Side-chain swaps in a minibinder against a peptidase A2 domain-containing protein

The binder covered a surface formed by the target's C-terminal strands and the loops between them, a mixture of exposed backbone, hydrophobic side chains and acidic residues. The target was a peptidase A2 domain-containing protein from a marine sediment metagenome, and the 64-residue minibinder met it with strands, loops and a helix. All structures were computed, and each outcome came from comparing predicted interfaces, not from measurement.

Target sequence: MFMQGTFKFAETEQRPLISGSIWHPDINFRVPIEFLIDTGADNTFIVPDDEERVDIPKEKLLDVPYQVQTFLGVIDFVCLPHCSVILNDRENNTYEISEISLYFLSPKARKQYKPFSGDQTFPSVLGRDVIHKLSLCYCKEKDYLGLTEQNPEYFNLLSEIFPSLGEDEEVPWID

Starting binder sequence: GRYLLKIKPREERGALVANIEVYDLDKHPNVDGARPLFTMVMWFPKDNFDLDLIIEIARDILRR

Here is the predicted structure of the unmutated complex.
């Protein structure tokens, strides 16, 4: 399965984006989201603009034990456990990544965010919690971006294939 | 074969990151100093490197 993404130009850089949805079977929501693929993010984060399309009971949200400092101040998060992220391949077949905790701004942090920003141009983020359950490929010069499912029959340690980390390996063409 | 992959793997943030250069041996039988057709990056889980997937993706790009 190849879940195709797109590079879109925003301001000064191309953004690696992928369309999908978030789903929670017990709360019964499913919401389409355009994610930024971000290998620098530990967790999948839902921005306020996307959050307002989801009706999550406040009692389902859990406090997160850490905070993030930004130039706008200290940001608190809440999370919703037991969610799924749904991606689609090029043939519209669905692929479900289950047991994802989705992160949101806390009610307090959301209030601070609105007065300082007003314009919410930043996309929701697909983090390593999802990416590392898949394989990511991108080639900017060919406008090629995607996530593909792992082959569970291939288990290779880096040291077994590339005994000298950082050295090039030449692989002949295979028909 | 017509094509050659140069693969430079490294570990990064609990993943295996492979930088891959793809060369056309019909244009450059010796790839030293040659310009690749394209370069790509693949991110694998640290314990699930898949060389066959790298080749499949390179073929998919070449068909476009």
């Amino acid at each position: 399965m190849f879940m195709q993404g797109t590079f879109k130009f925003a301001e000064t850089e191309q953004r690696p984006l992928i369309s999908g949805s978030i789903w929670h079977p017990d709360i019964n929501f499913r919401v389409p989201i355009e994610f930024l693929i971000d290998t620098g993010a530990d967790n999948t984060f839902i921005v306020p603009d996307d959050e307002e399309r989801v009706d999550i009971p406040k009692e389902k949200l859990l406090d997160v034990p850490y905070q993030v400092q930004t130039f706008l101040g200290v940001i608190d998060f809440v999370c919703l456990p037991h969610c799924s992220v749904i991606l689609n391949d090029r043939e519209n077949n669905t692929y479900e990544i289950s047991e994802i905790s989705l992160y949101f701004l806390s009610p307090k942090a959301r209030k601070q965010y609105k007065p300082f920003s007003g314009d919410q141009t930043f996309p929701s983020v697909l983090g390593r919690d999802v990416i590392h359950k898949l394989s990511l490929c991108y080639c900017k010069e060919k406008d090629y971006l995607g996530l593909t499912e792992q082959n569970p029959e291939y288990f290779n340690l880096l040291s077994e294939i590339f005994p000298s980390l950082g050295e090039d390996e030449e692989v002949p063409w295979i028909d | 074969g017509r094509y050659l992959l140069k693969i430079k793997p490294r570990e990064e943030r609990g993943a295996l990151v492979a930088n891959i250069e793809v060369y056309d041996l019909d244009k450059h039988p010796n790839v030293d100093g040659a310009r690749p057709l394209f370069t790509m990056v693949m991110w694998f889980p640290k314990d699930n490197f898949d060389l066959d997937l790298i080749i499949e993706i390179a073929r998919d790009i070449l068909r476009r």

Swaps always refer to the binder, and each design was compared with the working design, the best found up to that point.

Design 1. With N30D and V41I in place, the binder was predicted to bind better. Binder position 30 had no stable target contact before or after. In the third strand, Ile41 kept valine's backbone pairing with target Tyr138 but lost its side-chain contact, while binder Gly1 newly paired with target Asp175. These shifts did not clearly explain the gain. Both swaps were carried forward.

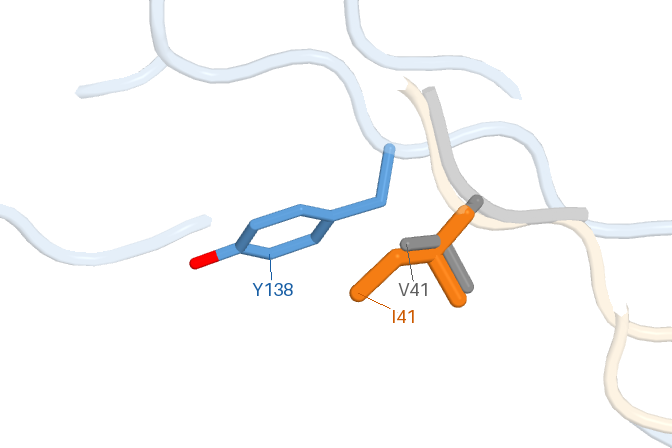
V41I beside target Tyr138, with the old side chain gray, the new one orange and target residues blue. Here and below, any dashes link polar atoms that lie close in one sampled model; the discussion ignores those that don't recur across predictions.

Design 2. The Y3F, V22A and M40E variant sharply reduced predicted binding and could not be placed reliably on the target. Binder strand residues Tyr3 and Val22 had rested against target Trp173, and Met40 against target Cys139. Shrinking one hydrophobic contact and charging another may have contributed, but the effects were inseparable.

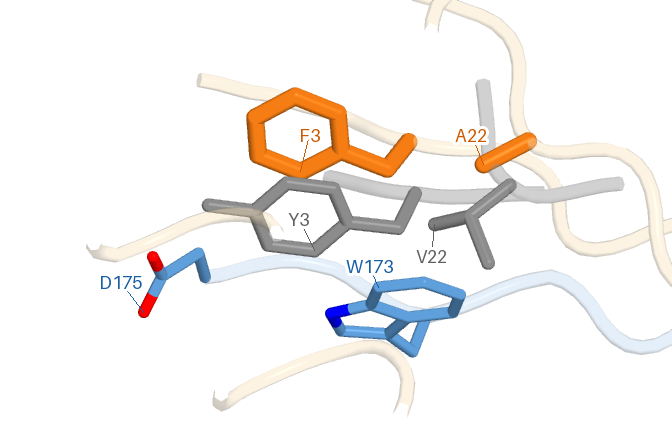
Y3F and V22A with target Trp173 and Asp175.

Design 3. In the I7L variant, predicted recognition of the target was about equal to the working design's. Like isoleucine, this first-strand leucine touched target Phe162 and paired with the backbone of target Glu169, suggesting that branching mattered little. Ile7 was retained.

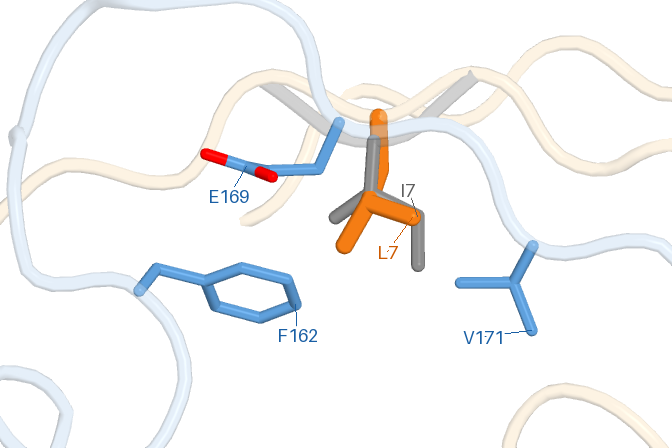
I7L with target Phe162, Glu169 and Val171.

Design 4. With I7N, the modelled target was engaged far less well. Asparagine kept the backbone pairing and added a hydrogen bond to target Glu169, but lost target Phe162. A polar amide was apparently a poor substitute for hydrophobic contact here.

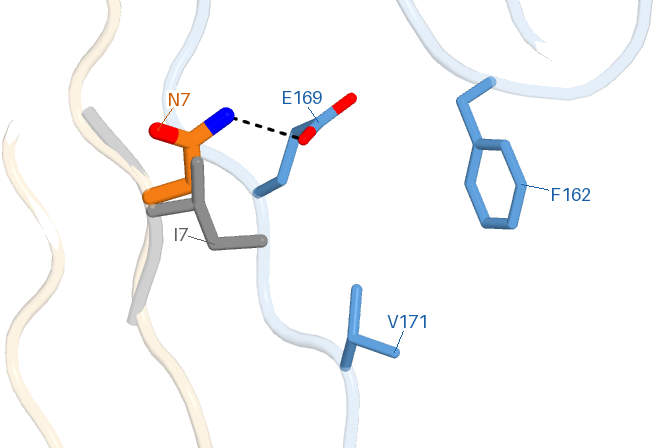
I7N with target Phe162, Glu169 and Val171.

Design 5. The pair L5Y and R59I worsened predicted binding. In the first strand, Tyr5 still touched target Trp173 but lost leucine's backbone pairing and side-chain contact with target Val171. On the helix, Ile59 gave up arginine's salt bridge to target Asp175. Either loss could have been responsible.

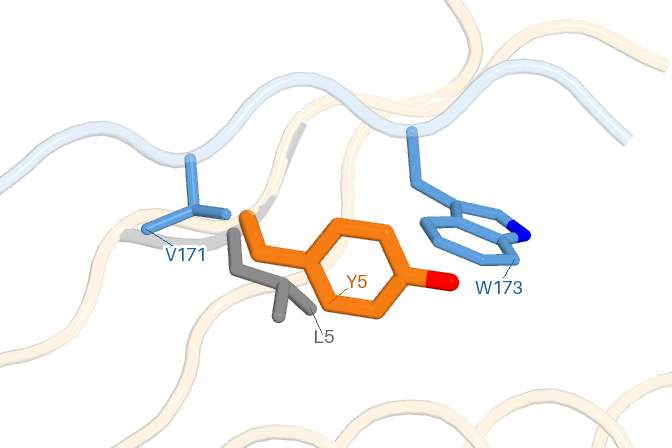
L5Y with target Val171 and Trp173.

Design 6. Carrying L37N, L51D and D60N, the binder was expected to bind far worse, and its position on the target became uncertain. Binder strand residue Leu37 had been peripheral. On the helix, Leu51 had lain against target Val171, while Asp60 had formed a salt bridge with target Arg90 and a hydrogen bond with target Tyr144. Charge at a hydrophobic contact and a neutralized salt bridge were both plausible causes.

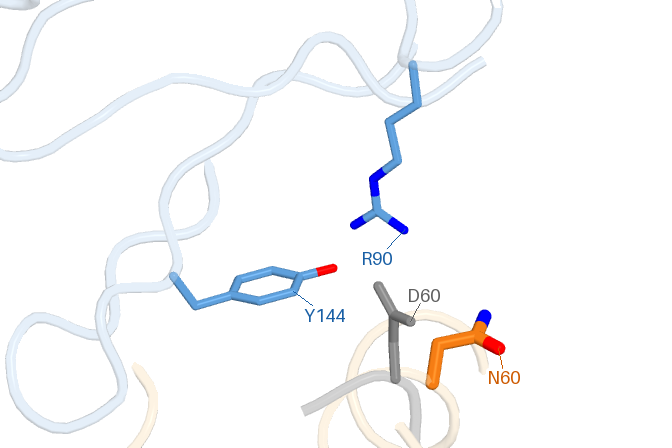
D60N, laid onto the earlier design's pose, with target Arg90 and Tyr144.

Design 7. The I7V swap did essentially nothing to predicted binding. Valine preserved the contact with target Phe162 and the pairing with target Glu169. Alongside leucine and asparagine, it suggested that hydrophobic character mattered more than exact size. Ile7 again stayed.

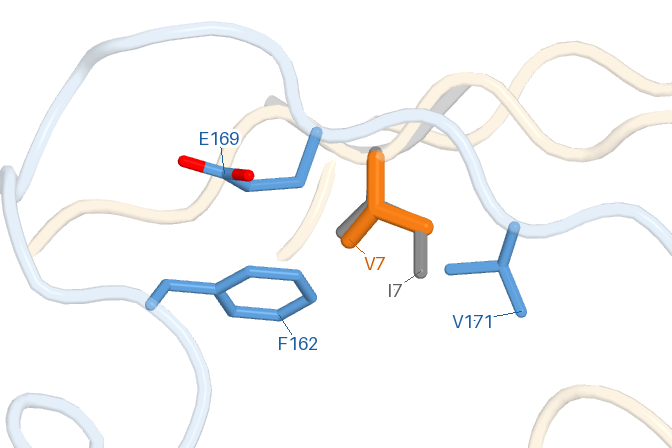
I7V with target Phe162, Glu169 and Val171.

Design 8. In the R13K, G14K and F49L variant, computed recognition was poorer. In one binder loop, Lys13 left a positive charge near target Arg128, and Lys14, like glycine, only grazed target His132. In another, Leu49 kept target Phe162 but lost phenylalanine's contacts with target Leu158 and Ile161 and its backbone pairing with Asn156. Reduced coverage of that hydrophobic patch was a possible cause.

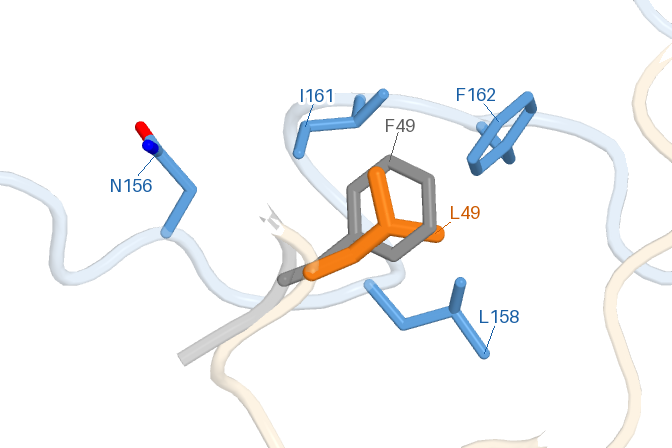
F49L with target Asn156, Leu158, Ile161 and Phe162.

Design 9. With L62Y, the target was predicted to be engaged less well. The helix tyrosine stayed against target Trp173 and added a hydrogen bond to target Asp175. However, binder Leu5 lost its side-chain contact with target Val171, and binder Arg64 its hydrogen bond to target Asp143, so the larger ring may have displaced its neighbors.

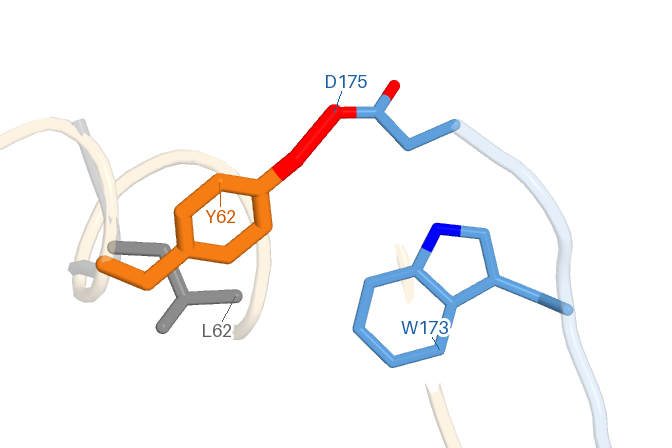
L62Y with target Trp173 and Asp175.

Design 10. Together, F38Y and I57F greatly worsened modelled binding. In the third strand, Tyr38 stayed near target Glu141 and Lys142 but lost Cys139. On the helix, Phe57 added target Thr148 to isoleucine's partners, target Phe2, Cys137 and Tyr144. Crowding was possible, although neither swap was tested alone.

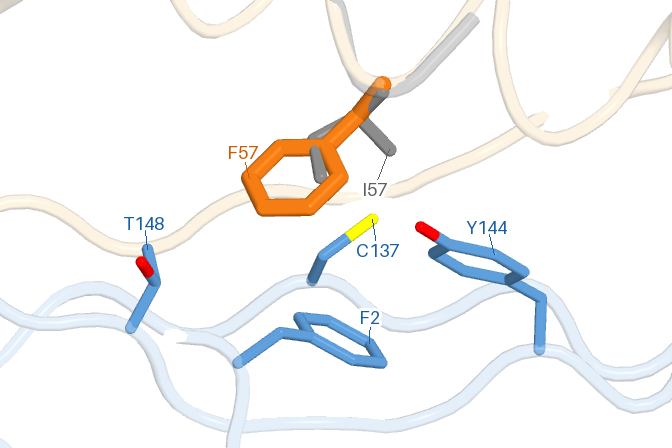
I57F with target Phe2, Cys137, Tyr144 and Thr148.

Design 11. With Y3V, F38L and A58G in place, the binder was predicted to bind much worse. Binder Val3 kept target Trp173 but lost Asp175, and binder Leu38 kept target Cys139 but lost Glu141 and Lys142. On the helix, Gly58 lacked the methyl group that had met target Trp173. The smaller side chains probably thinned the interface, and glycine may also have loosened the helix.

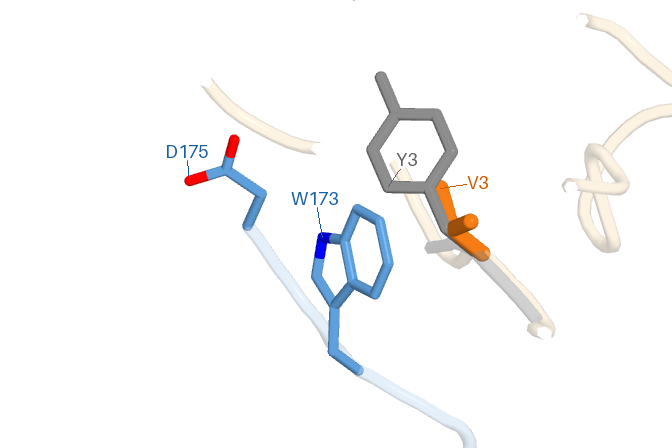
Y3V with target Trp173 and Asp175.

Design 12. The A15S and R63N variant left predicted binding essentially unchanged. In the second strand, Ser15 replaced alanine's nonpolar contact with target His132 with a hydrogen bond, apparently an even trade. Helix position 63 made no lasting contact either way. Neither swap was kept.

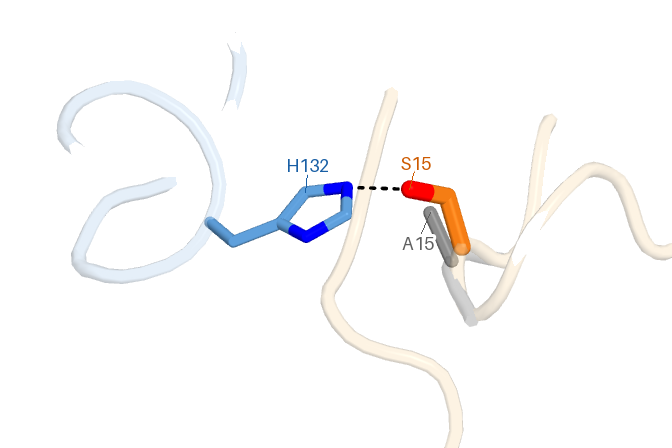
A15S with target His132.

Design 13. In the N48V variant, modelled recognition was poorer. The loop asparagine had lain loosely along target Gln150, Asn151, Tyr154, Phe155 and Asn156, whereas valine settled against Phe155. The contacts offered no clear explanation, although a β-branched residue may have suited this loop less well.

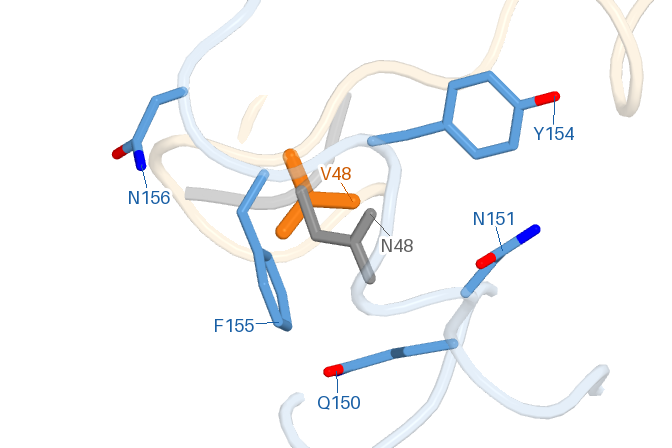
N48V with target Gln150, Asn151, Tyr154, Phe155 and Asn156.

Design 14. With N19D, M40L and E56D, the target was predicted to be engaged better. Binder strand position 19 and helix position 56 had no consistent target contact before or after. Binder Leu40 only brushed target Tyr138 and Cys139, where methionine had rested against Cys139. The contacts did not account for the gain, and all three swaps entered the working design.

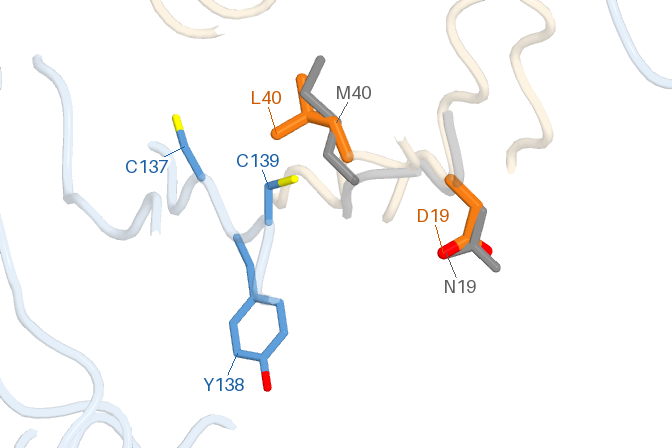
M40L and N19D with target Cys137, Tyr138 and Cys139.

Design 15. The combination R2L, F49Y and I55M worsened predicted binding. In the first strand, Leu2 made firmer contact than arginine with target Ile174, and on the helix Met55 kept isoleucine's contact with target Trp173. Binder Tyr49, however, lost target Ile161 and Phe162 and part of its bonding to Asn156. Its hydroxyl may have fitted the hydrophobic patch poorly.

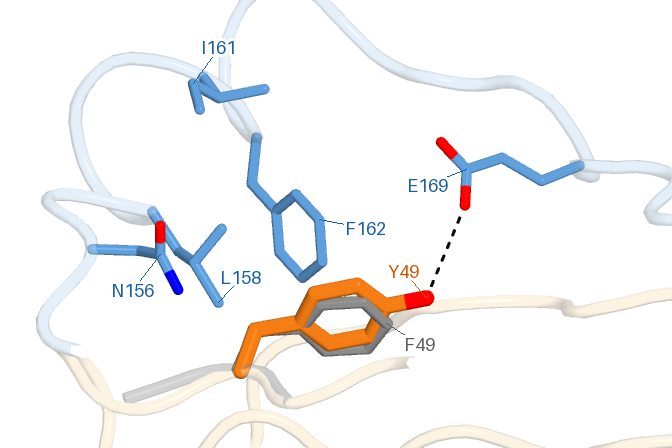
F49Y with target Asn156, Leu158, Ile161, Phe162 and Glu169.

Design 16. With D47G in place, the binder was expected to bind better. Glycine gave up the loop aspartate's contact with target Phe155, while binder Pro45 gained target His132 and Leu134, and binder Glu12 formed a hydrogen bond to target Thr39. Removing a charge beside an aromatic ring, or freeing the backbone, may have let the loop settle. The swap was carried forward.

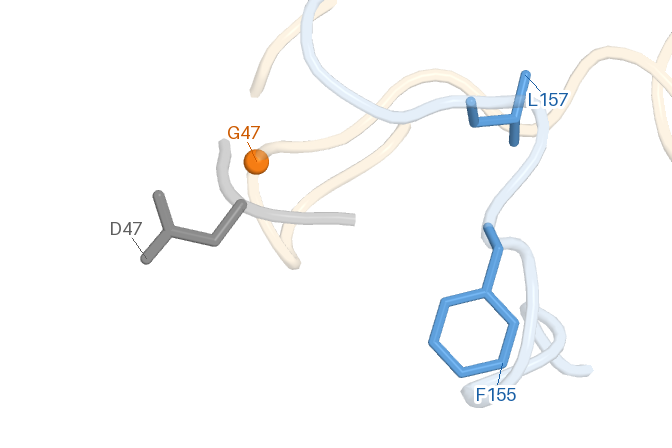
D47G with target Phe155 and Leu157.

Design 17. The L4W and D60V variant reduced predicted binding. Despite its size, binder Trp4 touched only target Glu170, whereas leucine had also reached Val171 and Pro172. Binder Val60 stayed against target Tyr144 but lost the hydrogen bond to it and the salt bridge to target Arg90. Either swap could have contributed.

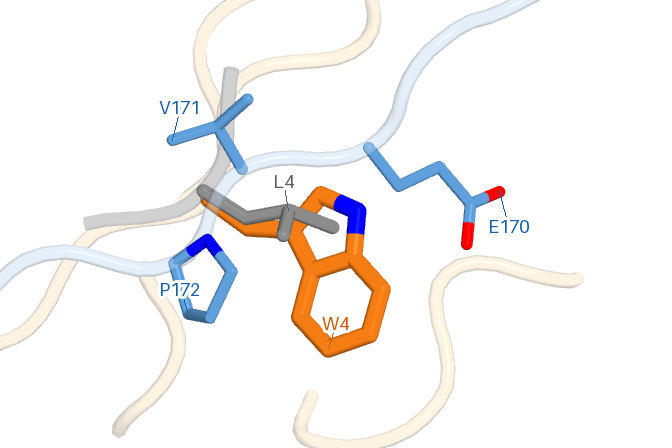
L4W with target Glu170, Val171 and Pro172.

The best overall was design 16, which carried N19D, N30D, M40L, V41I, D47G and E56D. Its interface was modelled with confidence, and it was predicted to bind far better than the starting binder.

Final binder sequence: GRYLLKIKPREERGALVADIEVYDLDKHPDVDGARPLFTLIMWFPKGNFDLDLIIDIARDILRR

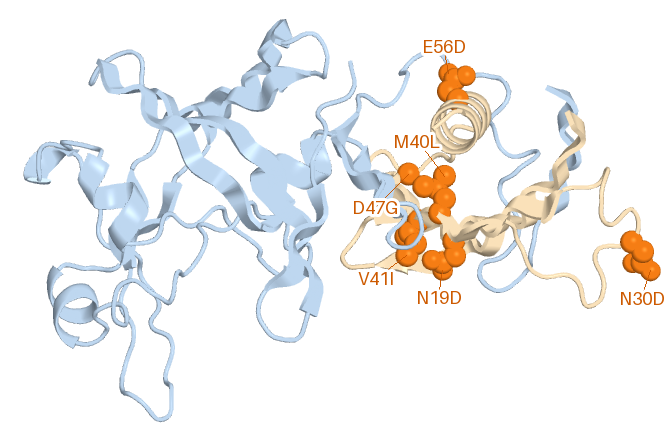
The final complex, with the target pale blue, the binder pale orange and side chains that differ from the start shown as orange spheres.

The predictions favored a binder whose first strand paired with target Glu169 to Asp175 and whose third strand paired with target Leu136 and Tyr138. Around these, they favored closely fitted, largely hydrophobic side chains: binder Tyr3, Ile55, Ala58 and Leu62 at target Trp173, Leu4 and Leu51 at Val171, Phe38 at Cys139, Phe49 at Phe162, and Ile57 at Phe2, Cys137 and Tyr144. Binder Arg59 and Asp60 supplied complementary charges to target Asp175 and Arg90. Support for most of these positions came from combined swaps, so their individual weights remained uncertain.

Single swaps gave the clearest guidance, favoring an aliphatic residue at binder position 7 and glycine over aspartate at 47, and disfavoring asparagine at 7, valine at 48 and tyrosine at 62. More tentatively, the predictions argued against placing charge at hydrophobic contacts, removing the salt bridges, or trading hydrophobic fit for an added hydrogen bond.